Interviewer: What is the target, and where does the binder sit on it?

Designer: It is a PadR family transcriptional regulator from the Terrabacteria group. The site spans helices, strands and a loop, and the binder is a nanobody of 125 residues.

Interviewer: The target sequence is: MRARVERFSEPALLLLLRERPAHGYELLEALPDVIGETRVDMGNLYRVLRALEEDGVVRSEWHAEAPGPAKRTYELSPEGRRLLDEWATALRRSRERIDGFLERYEGR

The starting nanobody is: QVQLQESGGGLVQPGGSLRLSCAASGLTGHINEQGWFRQAPGKEREFVAMINPVINSPDYADSVKGRFTISRDNGKNTVYLQMDSLKPEDTAVYYCAAIYLIPGASGSIVEKTSWGQGTQVTVSS

Structure prediction before any mutation:
């Protein structure tokens, strides 16, 4: 049984894409470190990416070299950057609530 | 280590229809996405349609939306492209592509692409 205070894979994705455009497999490999998990479910990652694209938060394009690899590249849209800023605000508020809880637990 | 076998190309008149098939074999359980690109003479190979078999989520190039439909056969690793309302600008060699993931060194992920040999689609009056 694992205790988890919060899950924030969506804001982690936006943060990674703010740093640079990326392929899906690169996000799959980078996400565990950002969210503090051992692994990320591949199907769930792709469902989240598709939903974000449908909402205009990220954009993607397919590129092919012939002969060579075909790859989908994701990038953060301007709306995605605004959403990431809103996440940062919400996460800051969540941090304050957690601090308050822990102070009370410690008997302050 | 994924092999692809295409079929279904041919010659049709403008407004006609064709259905392409792409059967995958080999490491088919590793396929992340499967679909089609196309290449007209003197042009770069361009995206047409792709489907993720795990989430069954199709994606299309803007130029074919509403006219082409990608689908897959449950229980088989075969992907179909139904092409309706064909136009002369759809004339190209259509290549099936499969994107698959295999383990790399130290548990990393390596993404591989397999291509079919291509099937000619010609739309001409």
């Amino acid at each position: 049984m694992r205790a988890r205070v919060e899950r924030f894979s969506e804001p982690a994705l936006l943060l990674l894409l703010r740093e640079r455009p990326a392929h899906g497999y690169e996000l799959l490999e980078a996400l565990p470190d950002v969210i503090g998990e051992t692994r990320v479910d591949m199907g769930n990652l792709y469902r989240v990416l598709r939903a974000l694209e449908e909402d205009g938060v990220v954009r993607s394009e397919w590129h092919a070299e012939a002969p060579g690899p075909a790859k989908r590249t994701y990038e953060l849209s301007p709306e995605g950057r605004r959403l990431l800023d809103e996440w940062a605000t919400a996460l800051r508020r969540s941090r304050e609530r957690i601090d308050g809880f822990l102070e009370r637990y410690e008997g302050r | 280590q994924v092999q692809l076998q295409e079929s279904g190309g041919g010659l049709v008149q403008p407004g006609g229809s064709l259905r392409l098939s792409c059967a995958a074999s080999g490491l088919t359980g590793h396929i992340n996405e499967q679909g089609w690109f196309r290449q007209a003479p003197g042009k770069e190979r361009e995206f047409v349609a792709m489907i993720n078999p795990v989430i069954n989520s199709p994606d299309y190039a803007d130029s074919v939306k509403g006219r082409f439909t990608i689908s897959r056969d449950n229980g088989k690793n075969t992907v179909y492209l139904q092409m309706d309302s064909l136009k002369p600008e759809d004339t190209a060699v259509y290549y099936c592509a499969a994107i698959y993931l295999i383990p790399g060194a130290s548990g990393s992920i390596v993404e591989k692409t397999s291509w079919g040999q291509g099937t000619q689609v010609t739309v001409s009056s």

How should we read what follows?

Designer: All structures and outcomes here are a model's predictions, plausible but untested by experiment. Numbering runs sequentially along each chain, without an antibody scheme. Each variant is built on and compared with the template, the best design so far.

Interviewer: Does E33D, in CDR1, enhance binding to the target?

Designer: No, predicted binding is about the same, so the template stays. The binder's Glu33 lies against target Trp62 and forms a salt bridge with Arg72. The shorter aspartate keeps only the Trp62 contact, suggesting that this bridge adds little.

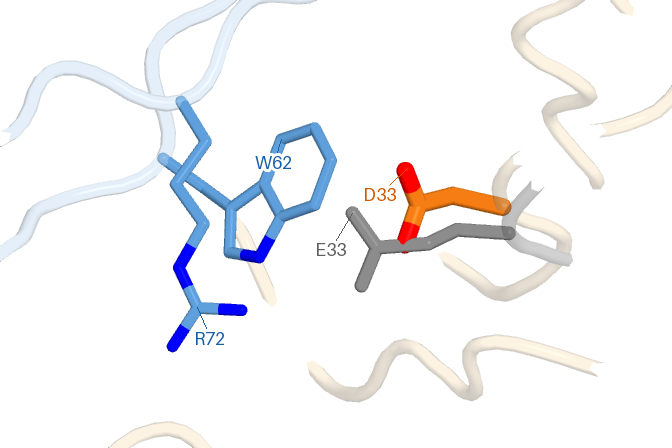
E33D beside target Trp62 and Arg72, with the old side chain gray, the new one orange and target residues blue. Dashes in these pictures mark polar contacts in a single prediction; the text counts only contacts that most of the models share.

Interviewer: Up, down or flat: how does I99W, in CDR3, affect binding?

Designer: Far down, in the prediction. Ile99 nestles against target Trp62 and Ala70. With tryptophan, the model finds no reliable arrangement, so the new contacts are unknown. The large ring may simply not fit.

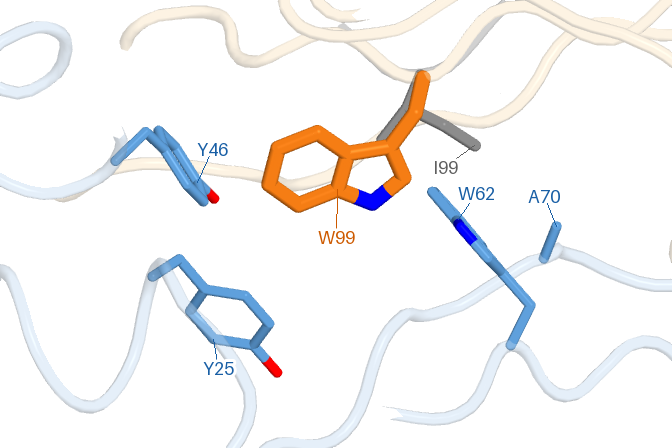
I99W with target Tyr25, Tyr46, Trp62 and Ala70.

Interviewer: Would you tag E33F, in CDR1, as better, worse or a tie?

Designer: Better, as modelled, and it becomes the template. Phenylalanine gives up the salt bridge to target Arg72, keeps Trp62 and adds Tyr46. A ring touching both aromatic residues seems to suit this spot better than a charge.

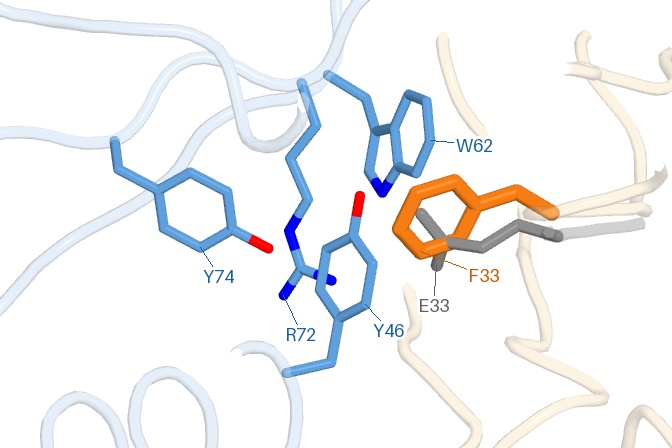
E33F with target Tyr46, Trp62, Arg72 and Tyr74.

Interviewer: Which direction does binding move with T113Q, in CDR3?

Designer: Downward, the model predicts. Like threonine, glutamine touches target Pro69 and hydrogen-bonds to the Ala70 backbone. But binder Ile99 loses target Ala70, and binder Trp115 loses Ala64 and its hydrogen bond to the Gly68 backbone. Binder Arg45 gains bonds to the Ala64 and Gly68 backbones, apparently without making up for the disturbance.

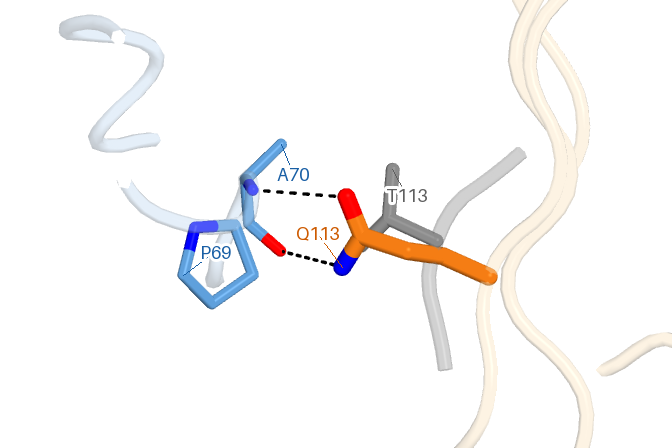
T113Q with target Pro69 and Ala70.

Interviewer: What verdict would you give L101F, also in CDR3?

Designer: Unfavourable; predicted binding goes down. Leu101 only grazes target Tyr25 and Met42, whereas phenylalanine rests against both, and binder Arg45 gains contact with target Ala64. These added contacts don't explain the decline.

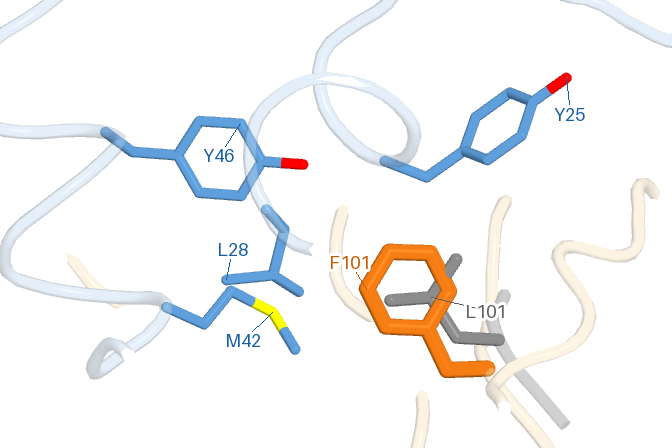
L101F with target Tyr25, Leu28, Met42 and Tyr46.

Interviewer: Is the effect of I55R, in CDR2, on affinity positive, negative or null?

Designer: Negative, as computed. Ile55 lies against target Tyr46 and Arg47. Arginine touches Gly43 instead and brings its positive charge near Arg47, while binder Asn32 loses its packing with Tyr46. Repulsion and lost packing are both plausible costs.

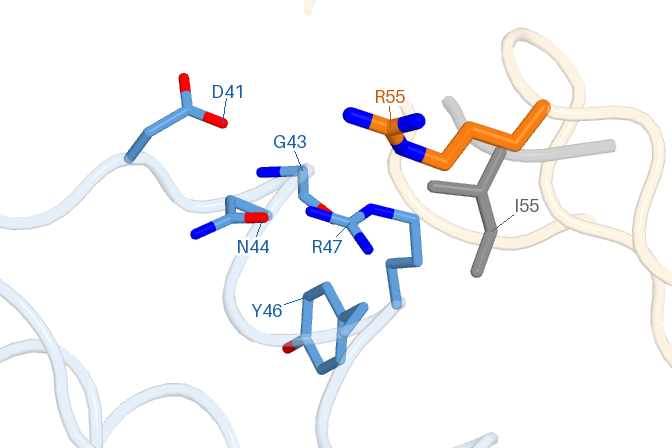
I55R with target Gly43, Tyr46 and Arg47.

Interviewer: Does D59N, in CDR2, enhance binding?

Designer: No, it reduces predicted binding. Asp59 forms a salt bridge with target Arg72. Asparagine, similar in size but neutral, hydrogen-bonds to Trp62 instead. That suggests the negative charge matters here.

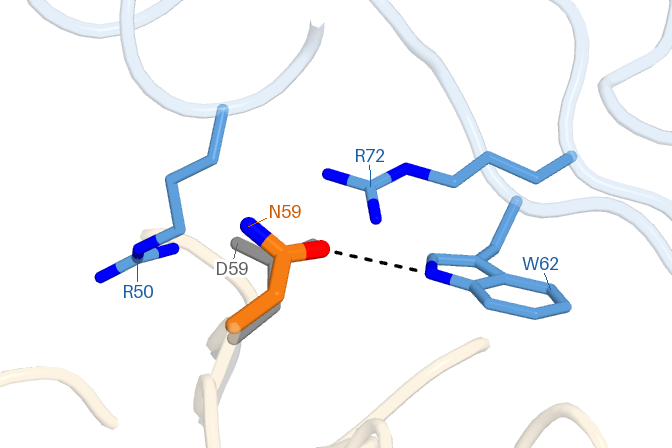
D59N with target Arg50, Trp62 and Arg72.

Interviewer: Up, down or flat for N32I in CDR1, together with I55Y and S57K in CDR2?

Designer: Down, by prediction. Ile32 touches target Met42 and Tyr46 but lacks asparagine's hydrogen bond to Tyr46. Tyr55 keeps target Arg47, leaves Tyr46 and bonds to the Gly43 backbone. Lys57 touches target Arg50 without serine's hydrogen bond. Contacts shift in CDR3 too, and no single mutation can take the blame.

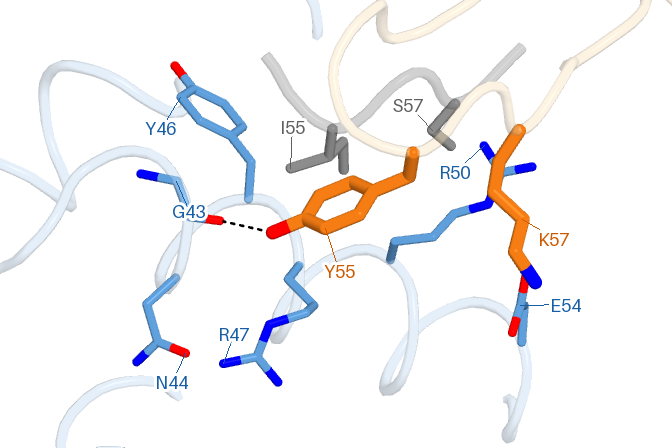
I55Y and S57K with target Gly43, Tyr46, Arg47 and Arg50.

Interviewer: Better, worse or a tie for V54N in CDR2, with I109K and T113F in CDR3?

Designer: Worse, in the model. Asn54 loses valine's faint contacts with target Met42, Gly43 and Arg47. Lys109 leaves target Leu28 and Glu29, its backbone hydrogen bond moving from Glu29 to Tyr25. Phe113 keeps target Pro69 but, lacking a hydroxyl, loses the bond to Ala70. Any of these could contribute.

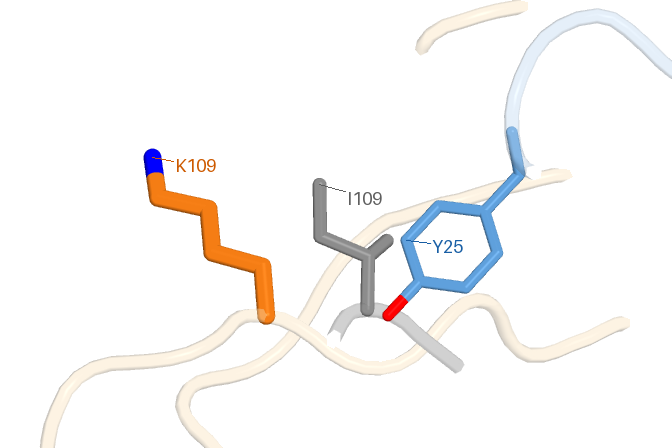
I109K with target Tyr25, the old binder overlaid on the new pose.

Interviewer: Which way does binding move with G29V and H30K in CDR1, plus I99V in CDR3?

Designer: Upward, as predicted, and all three enter the template. Binder positions 29 and 30 make no lasting target contact before or after. The smaller Val99 keeps target Trp62 and lets go of Ala70, while binder Asn32 gains Met42. The contacts don't reveal which mutation helps.

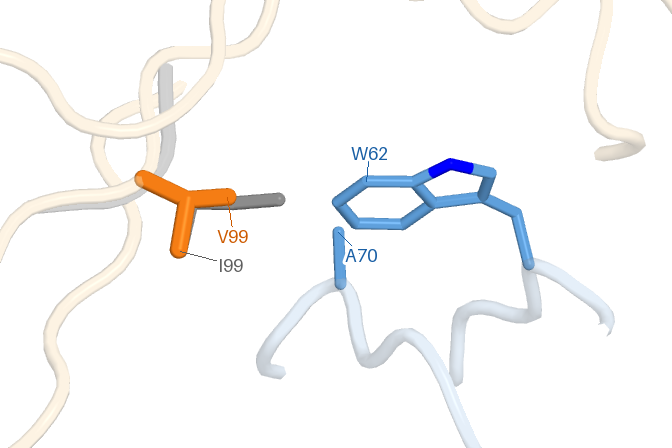
I99V with target Trp62 and Ala70.

Interviewer: What is your verdict on P53L, in CDR2?

Designer: Favourable; predicted binding goes up, and this is the new template. Neither proline nor leucine steadily touches the target. However, neighbouring Val54 now meets target Tyr46, while binder Asn32 loses Met42. Proline restricts the backbone, so replacing it may let the loop settle more comfortably.

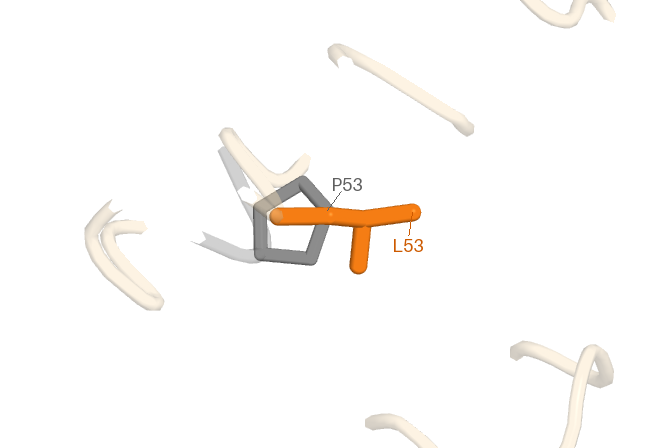
P53L, with no target residue near enough to be drawn.

Interviewer: Is the effect of S57A and D59E in CDR2, with I109L in CDR3, positive, negative or null?

Designer: About null for predicted affinity, so the template stays. Ala57 touches target Arg50 but loses the hydrogen bond. Glu59 preserves the salt bridge to target Arg72 and adds a bond to Trp62. Leu109 keeps its backbone bond to target Glu29 but loses the packing there. The effects may be small or may cancel.

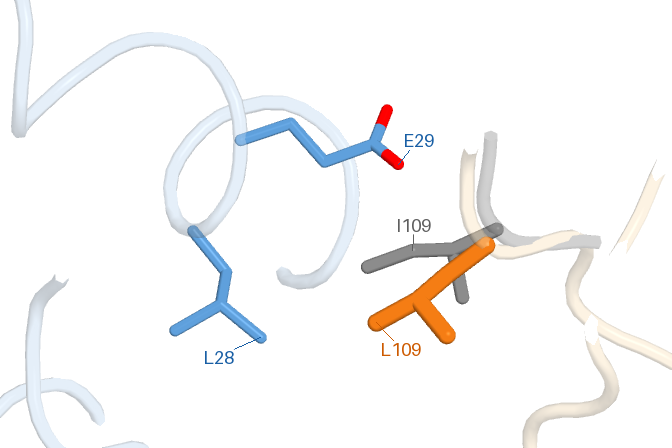
I109L with target Leu28 and Glu29.

Interviewer: Does S57Y, in CDR2, enhance binding?

Designer: No, modelled binding is essentially unaltered, and serine stays. Tyrosine still lies against target Arg50, but hydrogen-bonds to target Glu54 instead of Arg50. It looks like an even trade.

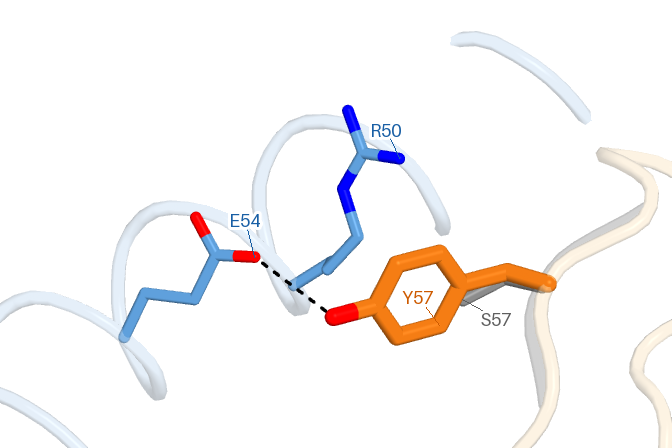
S57Y with target Arg50 and Glu54.

Interviewer: Up, down or flat for S108G, in CDR3?

Designer: Flat, by prediction, so it isn't kept. Serine and glycine both just brush target Glu29, so the serine side chain probably contributes little.

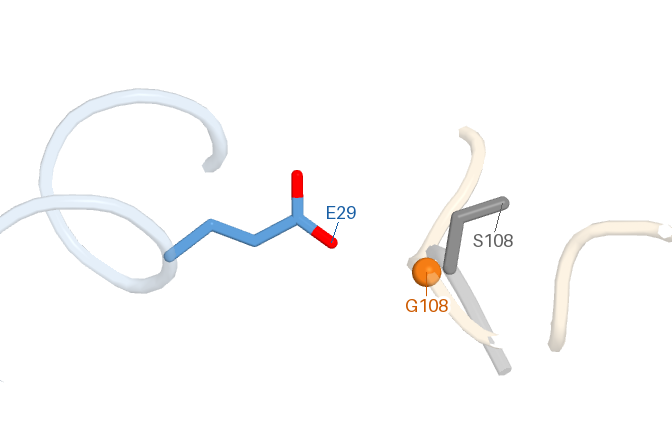
S108G with target Glu29.

Interviewer: How would you tag I109R, next door: better, worse or a tie?

Designer: A predicted tie, leaving the template unchanged. Ile109 touches target Glu29 and bonds to it through the backbone. Arg109 makes a backbone bond with target Tyr25 instead, and binder Leu101 gains contact with that tyrosine. This stretch seems to have alternative arrangements of similar worth.

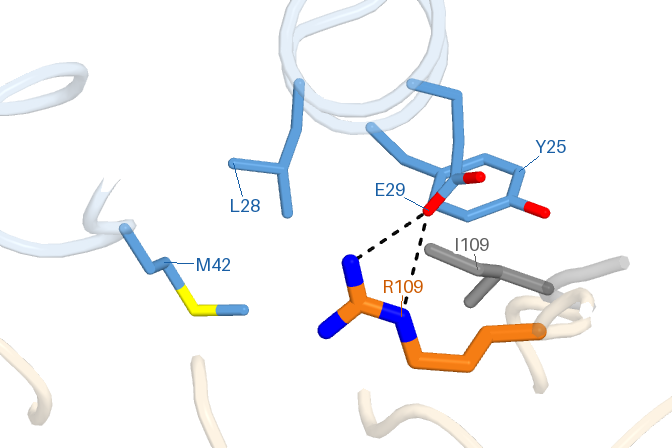
I109R with target Tyr25, Leu28, Glu29 and Met42.

Interviewer: Which direction does binding move with V99S, in CDR3?

Designer: Downward, in the model. Valine sits against target Trp62, whereas serine only skims Ala70. Binder Glu111 also loses a salt bridge to target Lys71. Serine is probably too small and polar to cover the tryptophan.

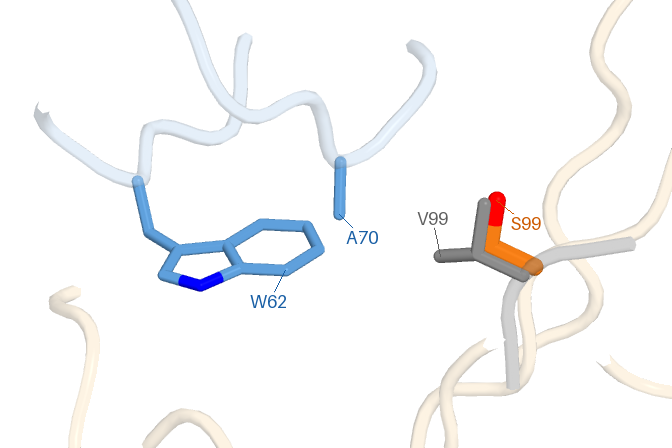
V99S with target Trp62 and Ala70.

Interviewer: What verdict does N52Y, in CDR2, get?

Designer: Unfavourable; computed binding goes down. Tyrosine keeps asparagine's contact with target Tyr46 and adds Met42, and binder Pro58 gains a backbone bond to Arg50. But binder Val54 loses Tyr46, and the Glu111 bridge to target Lys71 breaks. The bulkier ring may nudge the interface out of position.

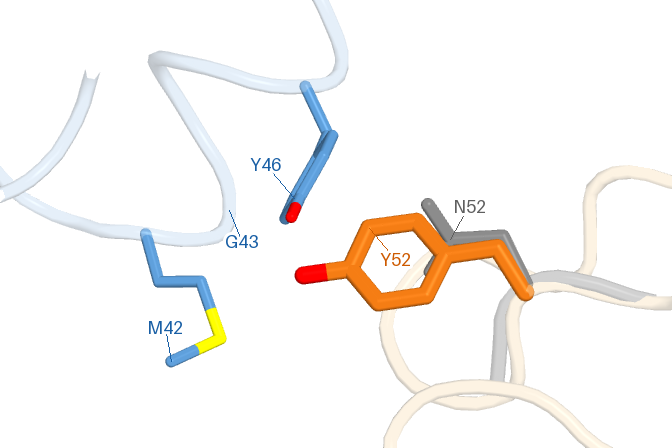
N52Y with target Met42, Gly43 and Tyr46.

Interviewer: Is the effect of F33I, in CDR1, positive, negative or null?

Designer: Strongly negative for predicted affinity. Phenylalanine touches target Tyr46 and Trp62, while isoleucine reaches only Trp62. Being hydrophobic is apparently not enough; the ring's reach and flat shape probably matter.

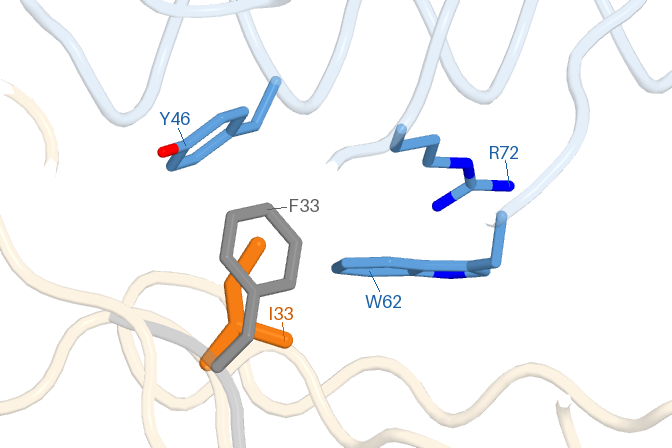
F33I with target Tyr46, Trp62 and Arg72.

Interviewer: Does I109V, in CDR3, enhance binding?

Designer: No, expected binding is about the same, and isoleucine stays. Valine preserves both the packing and the backbone bond with target Glu29, so the extra carbon seems dispensable.

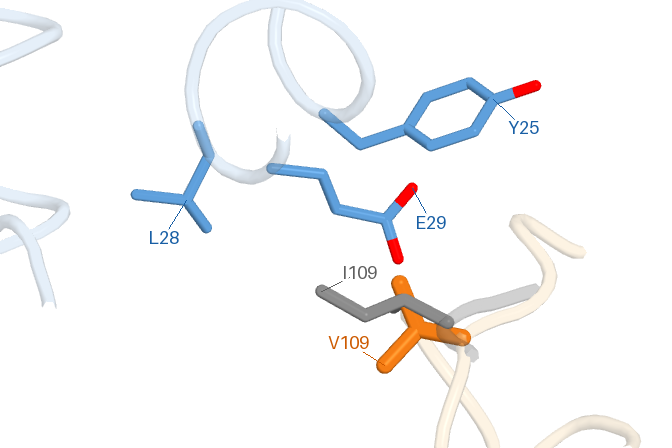
I109V with target Tyr25, Leu28 and Glu29.

Interviewer: Which design comes out best overall?

Designer: The one carrying G29V, H30K, E33F, P53L and I99V. It is predicted to bind far better than the start, with a confidently modelled interface.

Its sequence is: QVQLQESGGGLVQPGGSLRLSCAASGLTVKINFQGWFRQAPGKEREFVAMINLVINSPDYADSVKGRFTISRDNGKNTVYLQMDSLKPEDTAVYYCAAVYLIPGASGSIVEKTSWGQGTQVTVSS

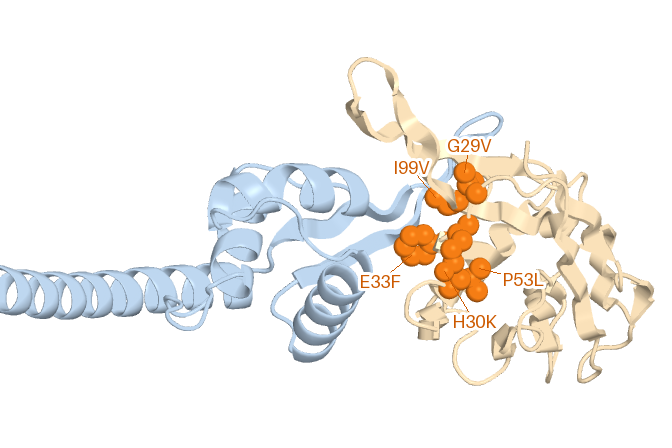
The final complex, with the target pale blue, the binder pale orange and side chains that differ from the start as orange spheres.

Interviewer: So what does this target want from a binder?

Designer: The predictions favour covering its Trp62 and Tyr46. Binder Phe33 touches both and is the best residue tried at that position. Binder Phe37, Phe47, Met50 and Val99 also surround Trp62, with position 99 suited to a modest hydrophobic side chain such as valine or isoleucine. Binder Asn52, Val54 and Ile55 cover Tyr46, and that loop fares better with leucine than proline at 53.

Around this core, the predictions favour an acidic residue at binder position 59, facing target Arg72, and threonine at 113, which joins Trp115 in hydrogen-bonding to the target's loop backbone. Binder Glu111 pairs with target Lys71, though no variant tests it directly. Binder positions 57, 108 and 109 tolerate some change without gain.

They argue against enlarging binder residues 52, 101 and 113, putting tryptophan or serine at 99, bringing a positive charge near target Arg47, or neutralising position 59. A newly added contact is no guarantee of better predicted binding, so each mutation is best judged by what happens across the whole interface.